The target was a transposase IS200-like domain-containing protein from Lysinibacillus: MENLNEPIQVIYYIVFVTRYKRAIFADKEATDLVKSALSNTQEKGILQINSLDIGDCYINLVCNCEPSKSPNQIVSILKRASYQAILKKMPSLNSLWARNVILRTFPISSNELDDFLMTIKRRG

The starting design was a 67-residue minibinder: GPALPAPLPGLPPPEPGIWYIRVLPDEEIRIPVLRFDDKRVALAWVEHRPEYLEKEDREAALKALRQ

Modelled complex:
């Protein structure tokens, strides 16, 4: 018997890679700005960030989201918030993230992450 | 129990208790297929996402998930 009193949440595993794999997050201030911005996107019962793993050129996060919010909406919310925050430190930055995003409803293995990173273009 | 759905092109073979949902191609987000291990979550996802699935795929998924 399903428990209809429990709200249904979708768990998303998302990876954003910086444009050209720039080591933006080697800088602690940049990391802290983006962490704070992503934390501020949380809304109780709507979107909660469960874990946040930030490498030099990527963010690997896990979030719970209400089913009514689409993957594109979630990605847009997170990309916009992080980009606006990073502009405080890097006001002439034209873009933070590479265009392609990996999104799954199950954990992303280290091999899958490595393969995805290899598909992202480095600056010439 | 009930028979697993037949494999669809581009989907992994069926597994008991696992639901694979084929998603329409997107230029930004690389999610050609989703995997759920909770039938309720899969159903809720499909019910909210008419624009992410071809009509026939959505109808088949709903039929399987509502059984």
């Amino acid at each position: 018997m399903e428990n209809l009193n429990e709200p249904i949440q979708v768990i998303y595993y998302i990876v954003f890679v910086t444009r050209y794999k720039r080591a933006i997050f080697a800088d602690k201030e940049a990391t802290d700005l983006v962490k704070s911005a992503l934390s501020n996107t949380q809304e109780k019962g709507i979107l909660q960030i469960n874990s946040l793993d930030i490498g030099d050129c990527y963010i690997n996060l896990v979030c719970n989201c209400e089913p009514s919010k689409s993957p594109n909406q979630i990605v847009s919310i997170l990309k916009r918030a992080s980009y606006q925050a990073i502009l405080k430190k890097m006001p002439s930055l034209n873009s933070l993230w590479a265009r392609n995003v990996i999104l799954r409803t199950f954990p992303i293995s280290s091999n899958e992450l490595d393969d995805f990173l290899m598909t992202i273009k480095r600056r010439g | 129990g009930p028979a697993l759905p037949a494999p669809l092109p581009g989907l992994p073979p069926p597994e008991p208790g696992i639901w694979y949902i084929r998603v329409l191609p997107d230029e930004e987000i690389r999610i050609p297929v989703l995997r759920f291990d909770d039938k309720r979550v899969a159903l809720a996802w499909v019910e909210h996402r008419p624009e992410y699935l071809e009509k026939e795929d959505r109808e088949a998924a709903l039929k399987a998930l509502r059984q």

The site joined a stretch of target backbone, from Val101 to Phe106, to largely nonpolar patches around Pro71, Val75 and Leu103 and around Ile8, Val10 and Pro67. Binder residues 27 to 36 followed that stretch, with two glutamates meeting the target's Arg99 and Lys79. A binder helix covered the Ile8 patch, and the loop after it lay along target residues 67 to 72.

All complexes were modeled, so both contacts and binding outcomes are predictions rather than measurements. Each variant was made from, and compared with, the best design so far, called the reference.

The variant carrying E27I and R49Y was less likely to bind, by the model. Binder Ile27 could not keep the salt bridge to target Arg99, and the neighboring bridge to target Lys79 also disappeared. Tyr49 still hydrogen-bonded to the target loop, so the lost charge pairs were a plausible cause.

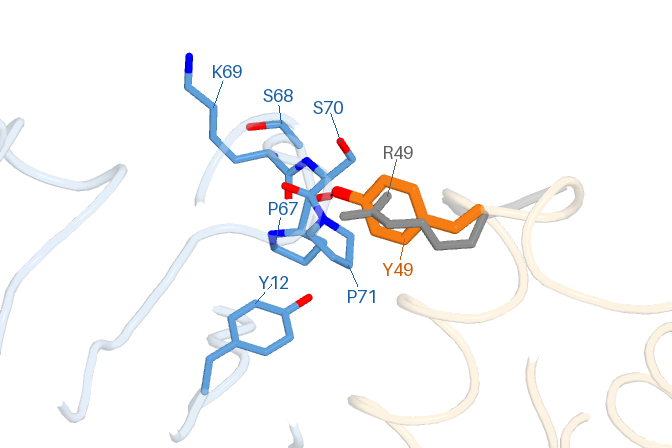
R49Y is shown with the old side chain gray, the new one orange, and target Tyr12 and Pro67 to Pro71 blue. Throughout, dashed lines are the polar contacts of just the one model drawn; some don't hold up in repeat predictions, and the text doesn't count them.

Mutations I29Y and R35V were expected to reduce affinity. Binder Ile29 had nestled among target Pro71, Asn72, Val75 and Leu103, while Arg35 lay against target Phe106. Tyrosine may have been too bulky for that niche, but the variant could not be placed reliably.

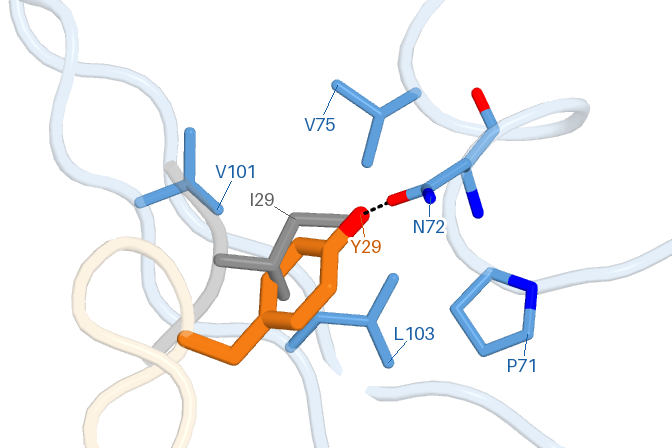
I29Y is shown among target Pro71, Asn72, Val75 and Leu103.

Combining E27F with V41I made binding less likely in the model. Binder Ile41 touched target Ile8 and Val10 just as valine had. Phe27 rested against target Arg99 without a salt bridge, suggesting that contact alone was a poor substitute for complementary charge.

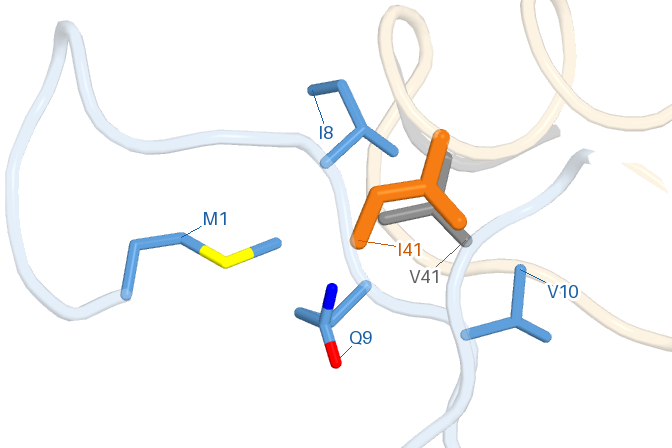
V41I appears beside target Ile8, Gln9 and Val10.

With I29S and Y52Q, affinity was expected to fall. Both original side chains had leaned on target Pro71, and the tyrosine also hydrogen-bonded to target Asn72. No dependable complex emerged, perhaps because smaller, polar residues offered the proline ring too little nonpolar surface.

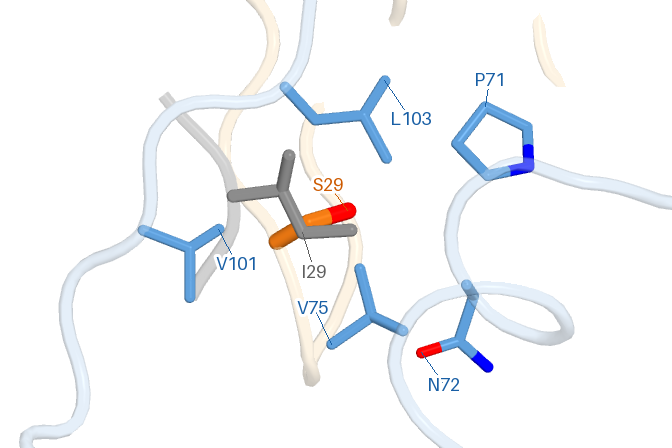
I29S is drawn with target Pro71, Asn72, Val75 and Leu103.

The R30H and V41H variant was far less likely to bind, by the model, and its position on the target was uncertain. Binder Arg30 had bonded to target Val101 through its backbone, which histidine could in principle also do. Placing a larger, polar ring where Val41 met target Ile8 and Val10 was therefore the more obvious suspect.

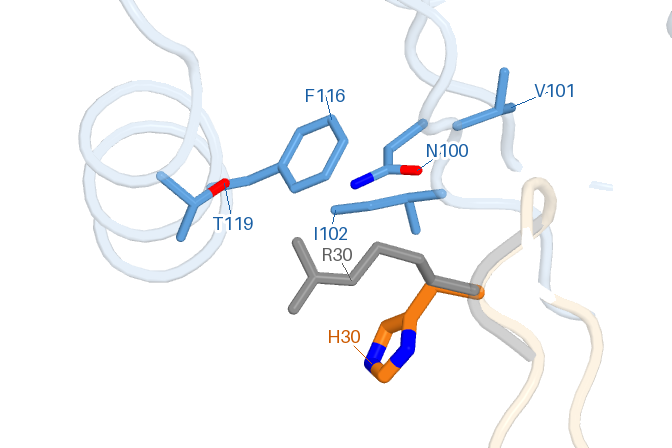
R30H is shown near target Asn100, Val101 and Ile102.

Together, R35E and R40I were expected to reduce affinity sharply. Binder Arg35 had contacted target Thr105 and Phe106, whereas Arg40 only grazed target Asn3 and Ile8. The mutations made the binder more negative, but without a trustworthy complex the cause stayed unresolved.

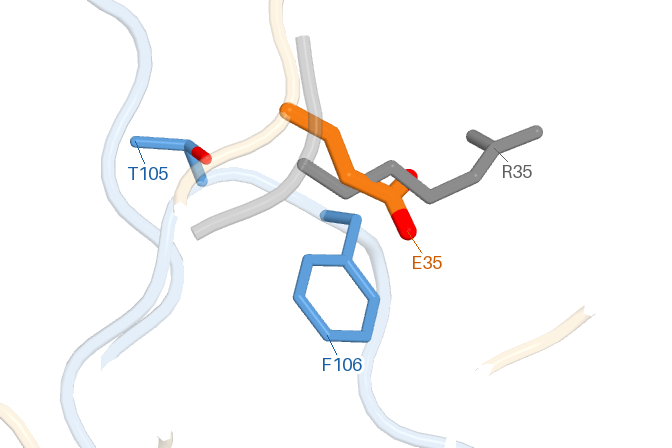
R35E appears with target Thr105 and Phe106.

Introducing I31D and A44E lowered the modeled likelihood of binding. Binder Glu44 kept alanine's contacts with target Ile8 and Pro67. Asp31, however, left target Pro71 and Leu103, and binder Ile29 lost part of its niche, consistent with a charge being unwelcome on that nonpolar patch.

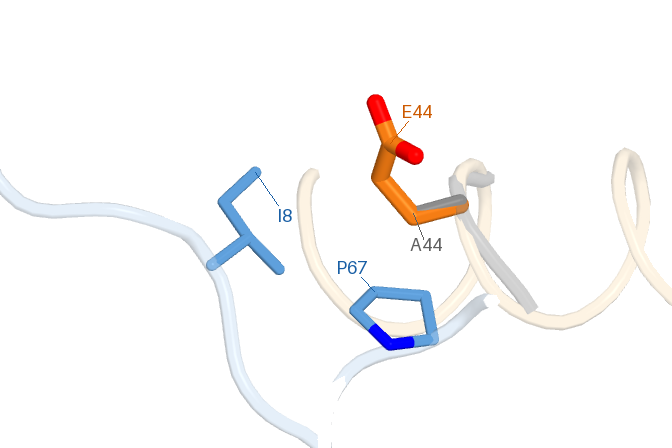
A44E is drawn beside target Ile8 and Pro67.

D26V with L34S was expected to reduce affinity. Binder residue 26 had little contact to lose, but Ser34 scarcely reached target Thr105, against which leucine had rested. Binder Glu28 also switched its salt bridge from target Lys79 to Arg99, so the cost may have been partly indirect.

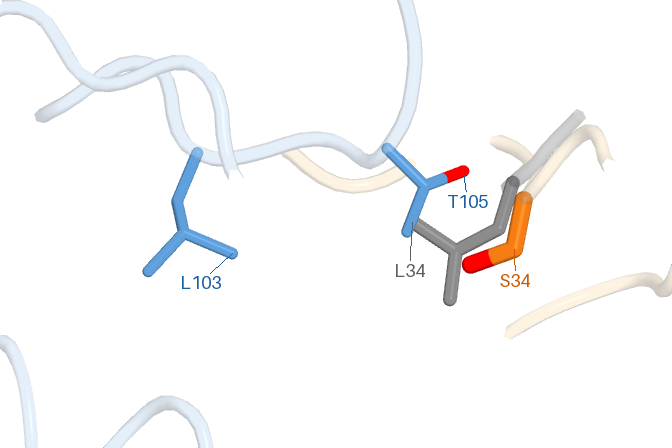
L34S is shown with target Leu103 and Thr105.

The model rated the R30Y and F36Y variant less likely to bind. Binder Tyr30 kept the backbone pairing with target Val101 but lost the hydrogen bond to Arg104, which may have loosened the loop. Tyr36 met target Thr105 as phenylalanine had, its hydroxyl adding no bond to the target.

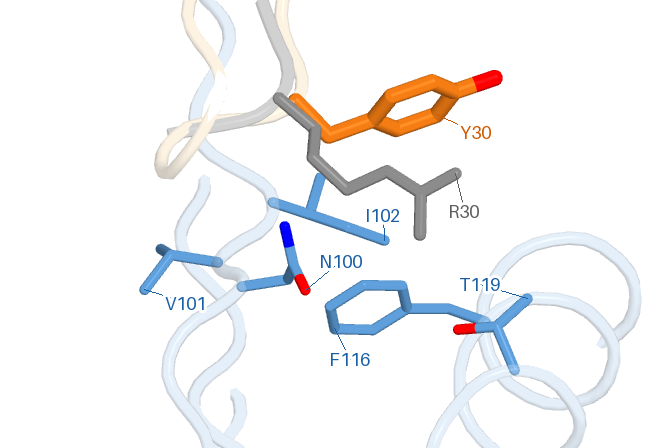
R30Y appears near target Asn100, Val101 and Ile102.

The helix mutations V41L and H48R made binding much less likely in the model. Binder Val41 had sat against target Ile8 and Val10, and His48 against target Pro67 and Ser68. Longer side chains may have kept the helix from seating closely, though the complex was too uncertain to confirm this.

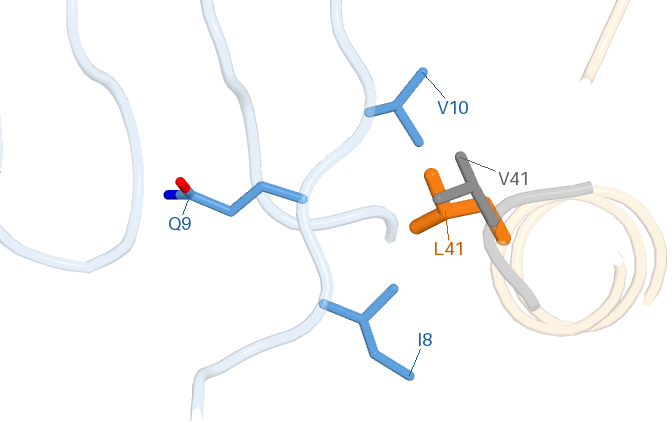
V41L is drawn with target Ile8, Gln9 and Val10.

Mutations P25A and R49N were expected to enhance affinity, and this variant replaced the starting design as the reference. Binder residue 25 made no lasting target contact in either form. Asn49 kept a hydrogen bond to the backbone of target Pro67 but gave up arginine's contacts with Lys69, Ser70 and Pro71. These contacts did not explain the gain, although removing a proline might have let the binder loop settle differently.

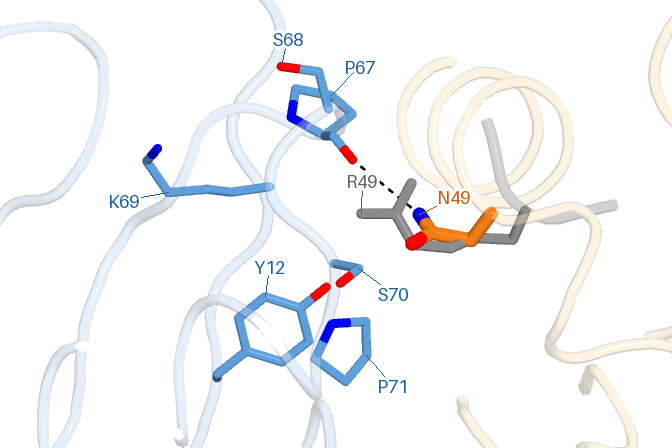
R49N is shown beside target Tyr12 and Pro67 to Pro71.

With R30N and N49F, the design was more likely to bind, by the model, and became the reference, retaining Ala25. Binder Asn30 kept the backbone pairing with target Val101 and Leu103 seen in the preceding reference, touched Ile102 and added hydrogen bonds to Arg104. Binder Phe49 traded a hydrogen bond for broad contact along target Pro67 to Ser70. Either the added bonds or the ring's coverage could have supplied the benefit.

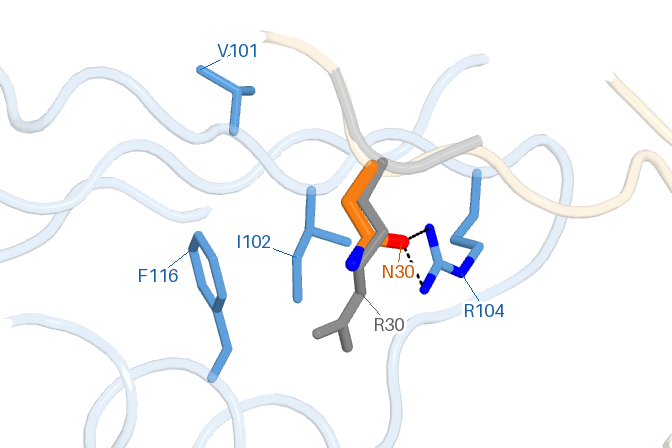
R30N appears with target Val101, Ile102, Arg104 and Phe116.

Pairing I31V with A44E was expected to lower affinity. Binder Val31 touched target Arg104 instead of Leu103, and Glu44 lost alanine's contact with target Pro67. Binder Asn30 also lost its bonds to target Leu103 and Arg104, suggesting that isoleucine had helped hold the neighboring backbone in place.

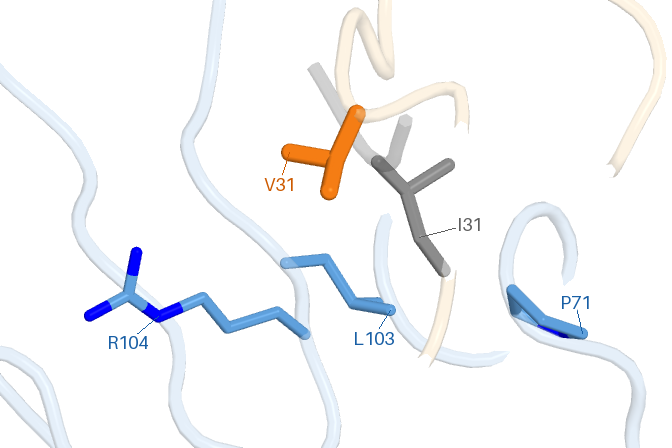
I31V is drawn among target Pro71, Leu103 and Arg104.

The V33A and F36Y variant was far less likely to bind in the model. In the binder strand, Tyr36 still met target Thr105, but Ala33 no longer reached target Phe106. Binder Asn30 lost its backbone bonds to target Val101, Leu103 and Arg104, so a small change in packing may have disturbed the whole adjoining loop.

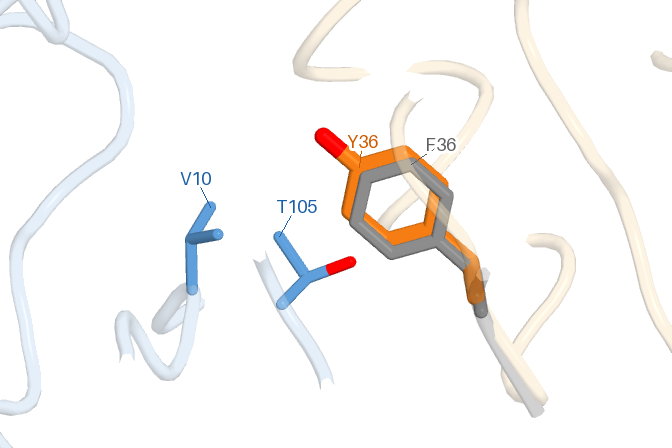
F36Y is shown with target Val10 and Thr105.

For V33W with Y52I, the expected affinity dropped. Despite its size, binder Trp33 only brushed target Phe106, where valine had fitted. Ile52 kept contact with target Pro71 but lost Ser70 and tyrosine's hydrogen bonds to Asn72. Nonpolar character alone thus seemed insufficient for at least one of these positions.

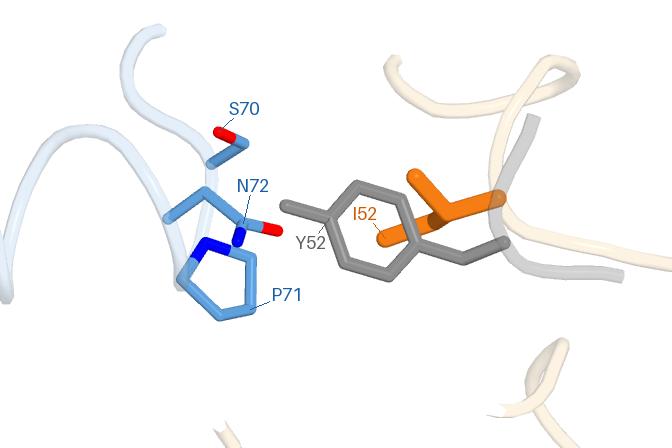
Y52I appears beside target Ser70, Pro71 and Asn72.

N30R and F49M together made binding less likely, by the model. The restored binder Arg30 kept only the backbone pairing with target Val101, while Met49 lay against target Ser70 and Pro71, away from Pro67 to Lys69. This supported the Asn30 and Phe49 combination without separating their contributions.

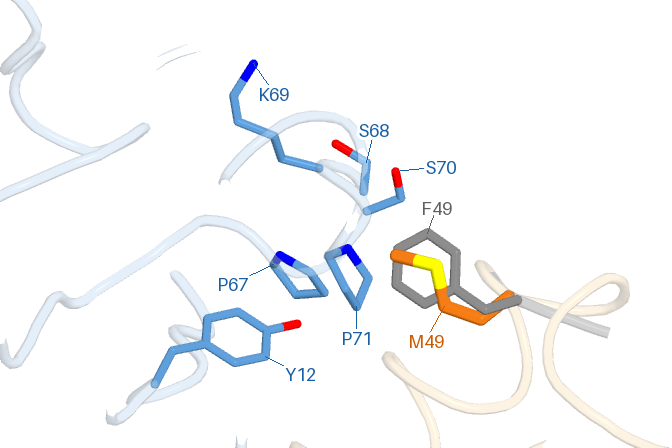
F49M is drawn with target Tyr12 and Pro67 to Pro71.

Mutations E28M and N30F were expected to reduce affinity greatly. Binder Met28 touched target Val75 but lacked glutamate's salt bridge to Lys79 and its backbone bond to Val101. Phe30 lost the bonds to target Leu103 and Arg104. Added nonpolar surface apparently could not replace this polar network.

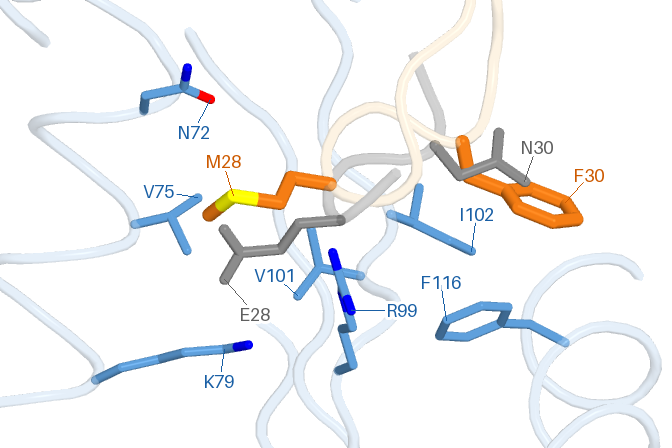
E28M and N30F are shown near target Val75, Lys79, Arg99, Val101 and Ile102.

The variant with E27D and E28R was much less likely to bind, by the model. Binder Asp27 kept its charge but barely reached target Arg99, probably because it was shorter. Arg28 hydrogen-bonded to target Asn72 instead of pairing with Lys79, placing a positive charge in an already basic region. Both salt bridges were gone, as were the backbone bonds from binder Asn30 to target Leu103 and Arg104.

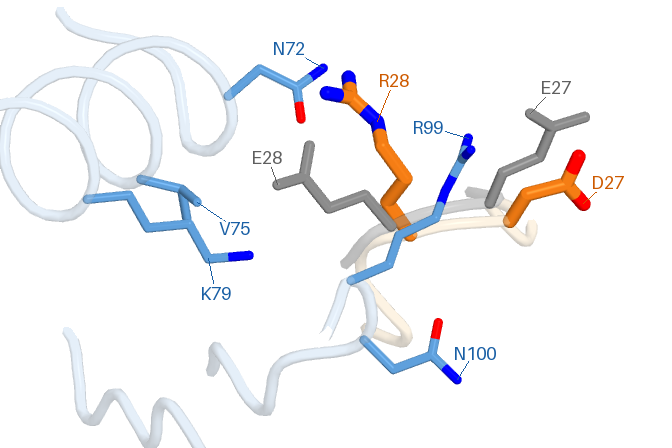
E28R and E27D appear with target Asn72, Val75, Lys79, Arg99 and Asn100.

With F36T and R40L, affinity was expected to fall steeply. Binder Phe36 had rested on target Thr105, and in this reference Arg40 lay against target Ile8. Losing the ring may have weakened the interface or the binder's own core, but no reliable complex was available to judge.

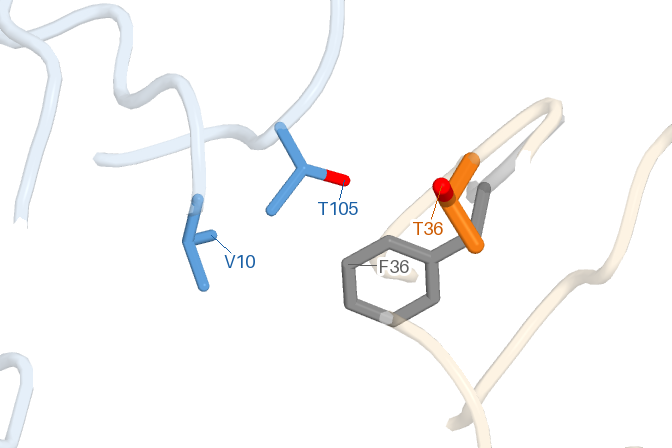
F36T is shown with target Val10 and Thr105, the variant overlaid on the earlier design's pose.

The best design overall carried P25A, R30N and R49F, and was far more likely to bind than the starting design, by the model, with a confidently predicted interface: GPALPAPLPGLPPPEPGIWYIRVLADEEINIPVLRFDDKRVALAWVEHFPEYLEKEDREAALKALRQ

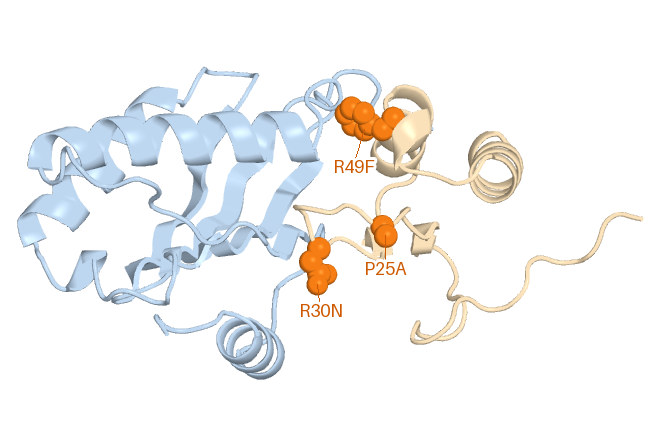
The final complex is shown with the target pale blue, the binder pale orange and the side chains that differ from the start as orange spheres.

For this target, the predictions favored a binder loop paired with the backbone of target Val101 and Leu103. Its preferred form had glutamates at 27 and 28 facing target Arg99 and Lys79, isoleucines at 29 and 31 on the patch around target Leu103, and asparagine at 30 bonding to target Arg104. Binder Val33, Arg35 and Phe36 extended the contact to target Thr105 and Phe106. In the helix, compact Val41 and Ala44 suited the target's Ile8 patch, alongside binder Arg40, His48 and the never-mutated Trp45. Binder Phe49 and Tyr52 covered the adjacent target loop, the tyrosine also bonding to target Asn72.

The predictions disfavored variants that removed or shortened the glutamates, put polar groups at 29 or 31, enlarged 41 or 44, or took away the rings at 36 or 52. Because mutations always came in pairs, each single-position preference remained an inference.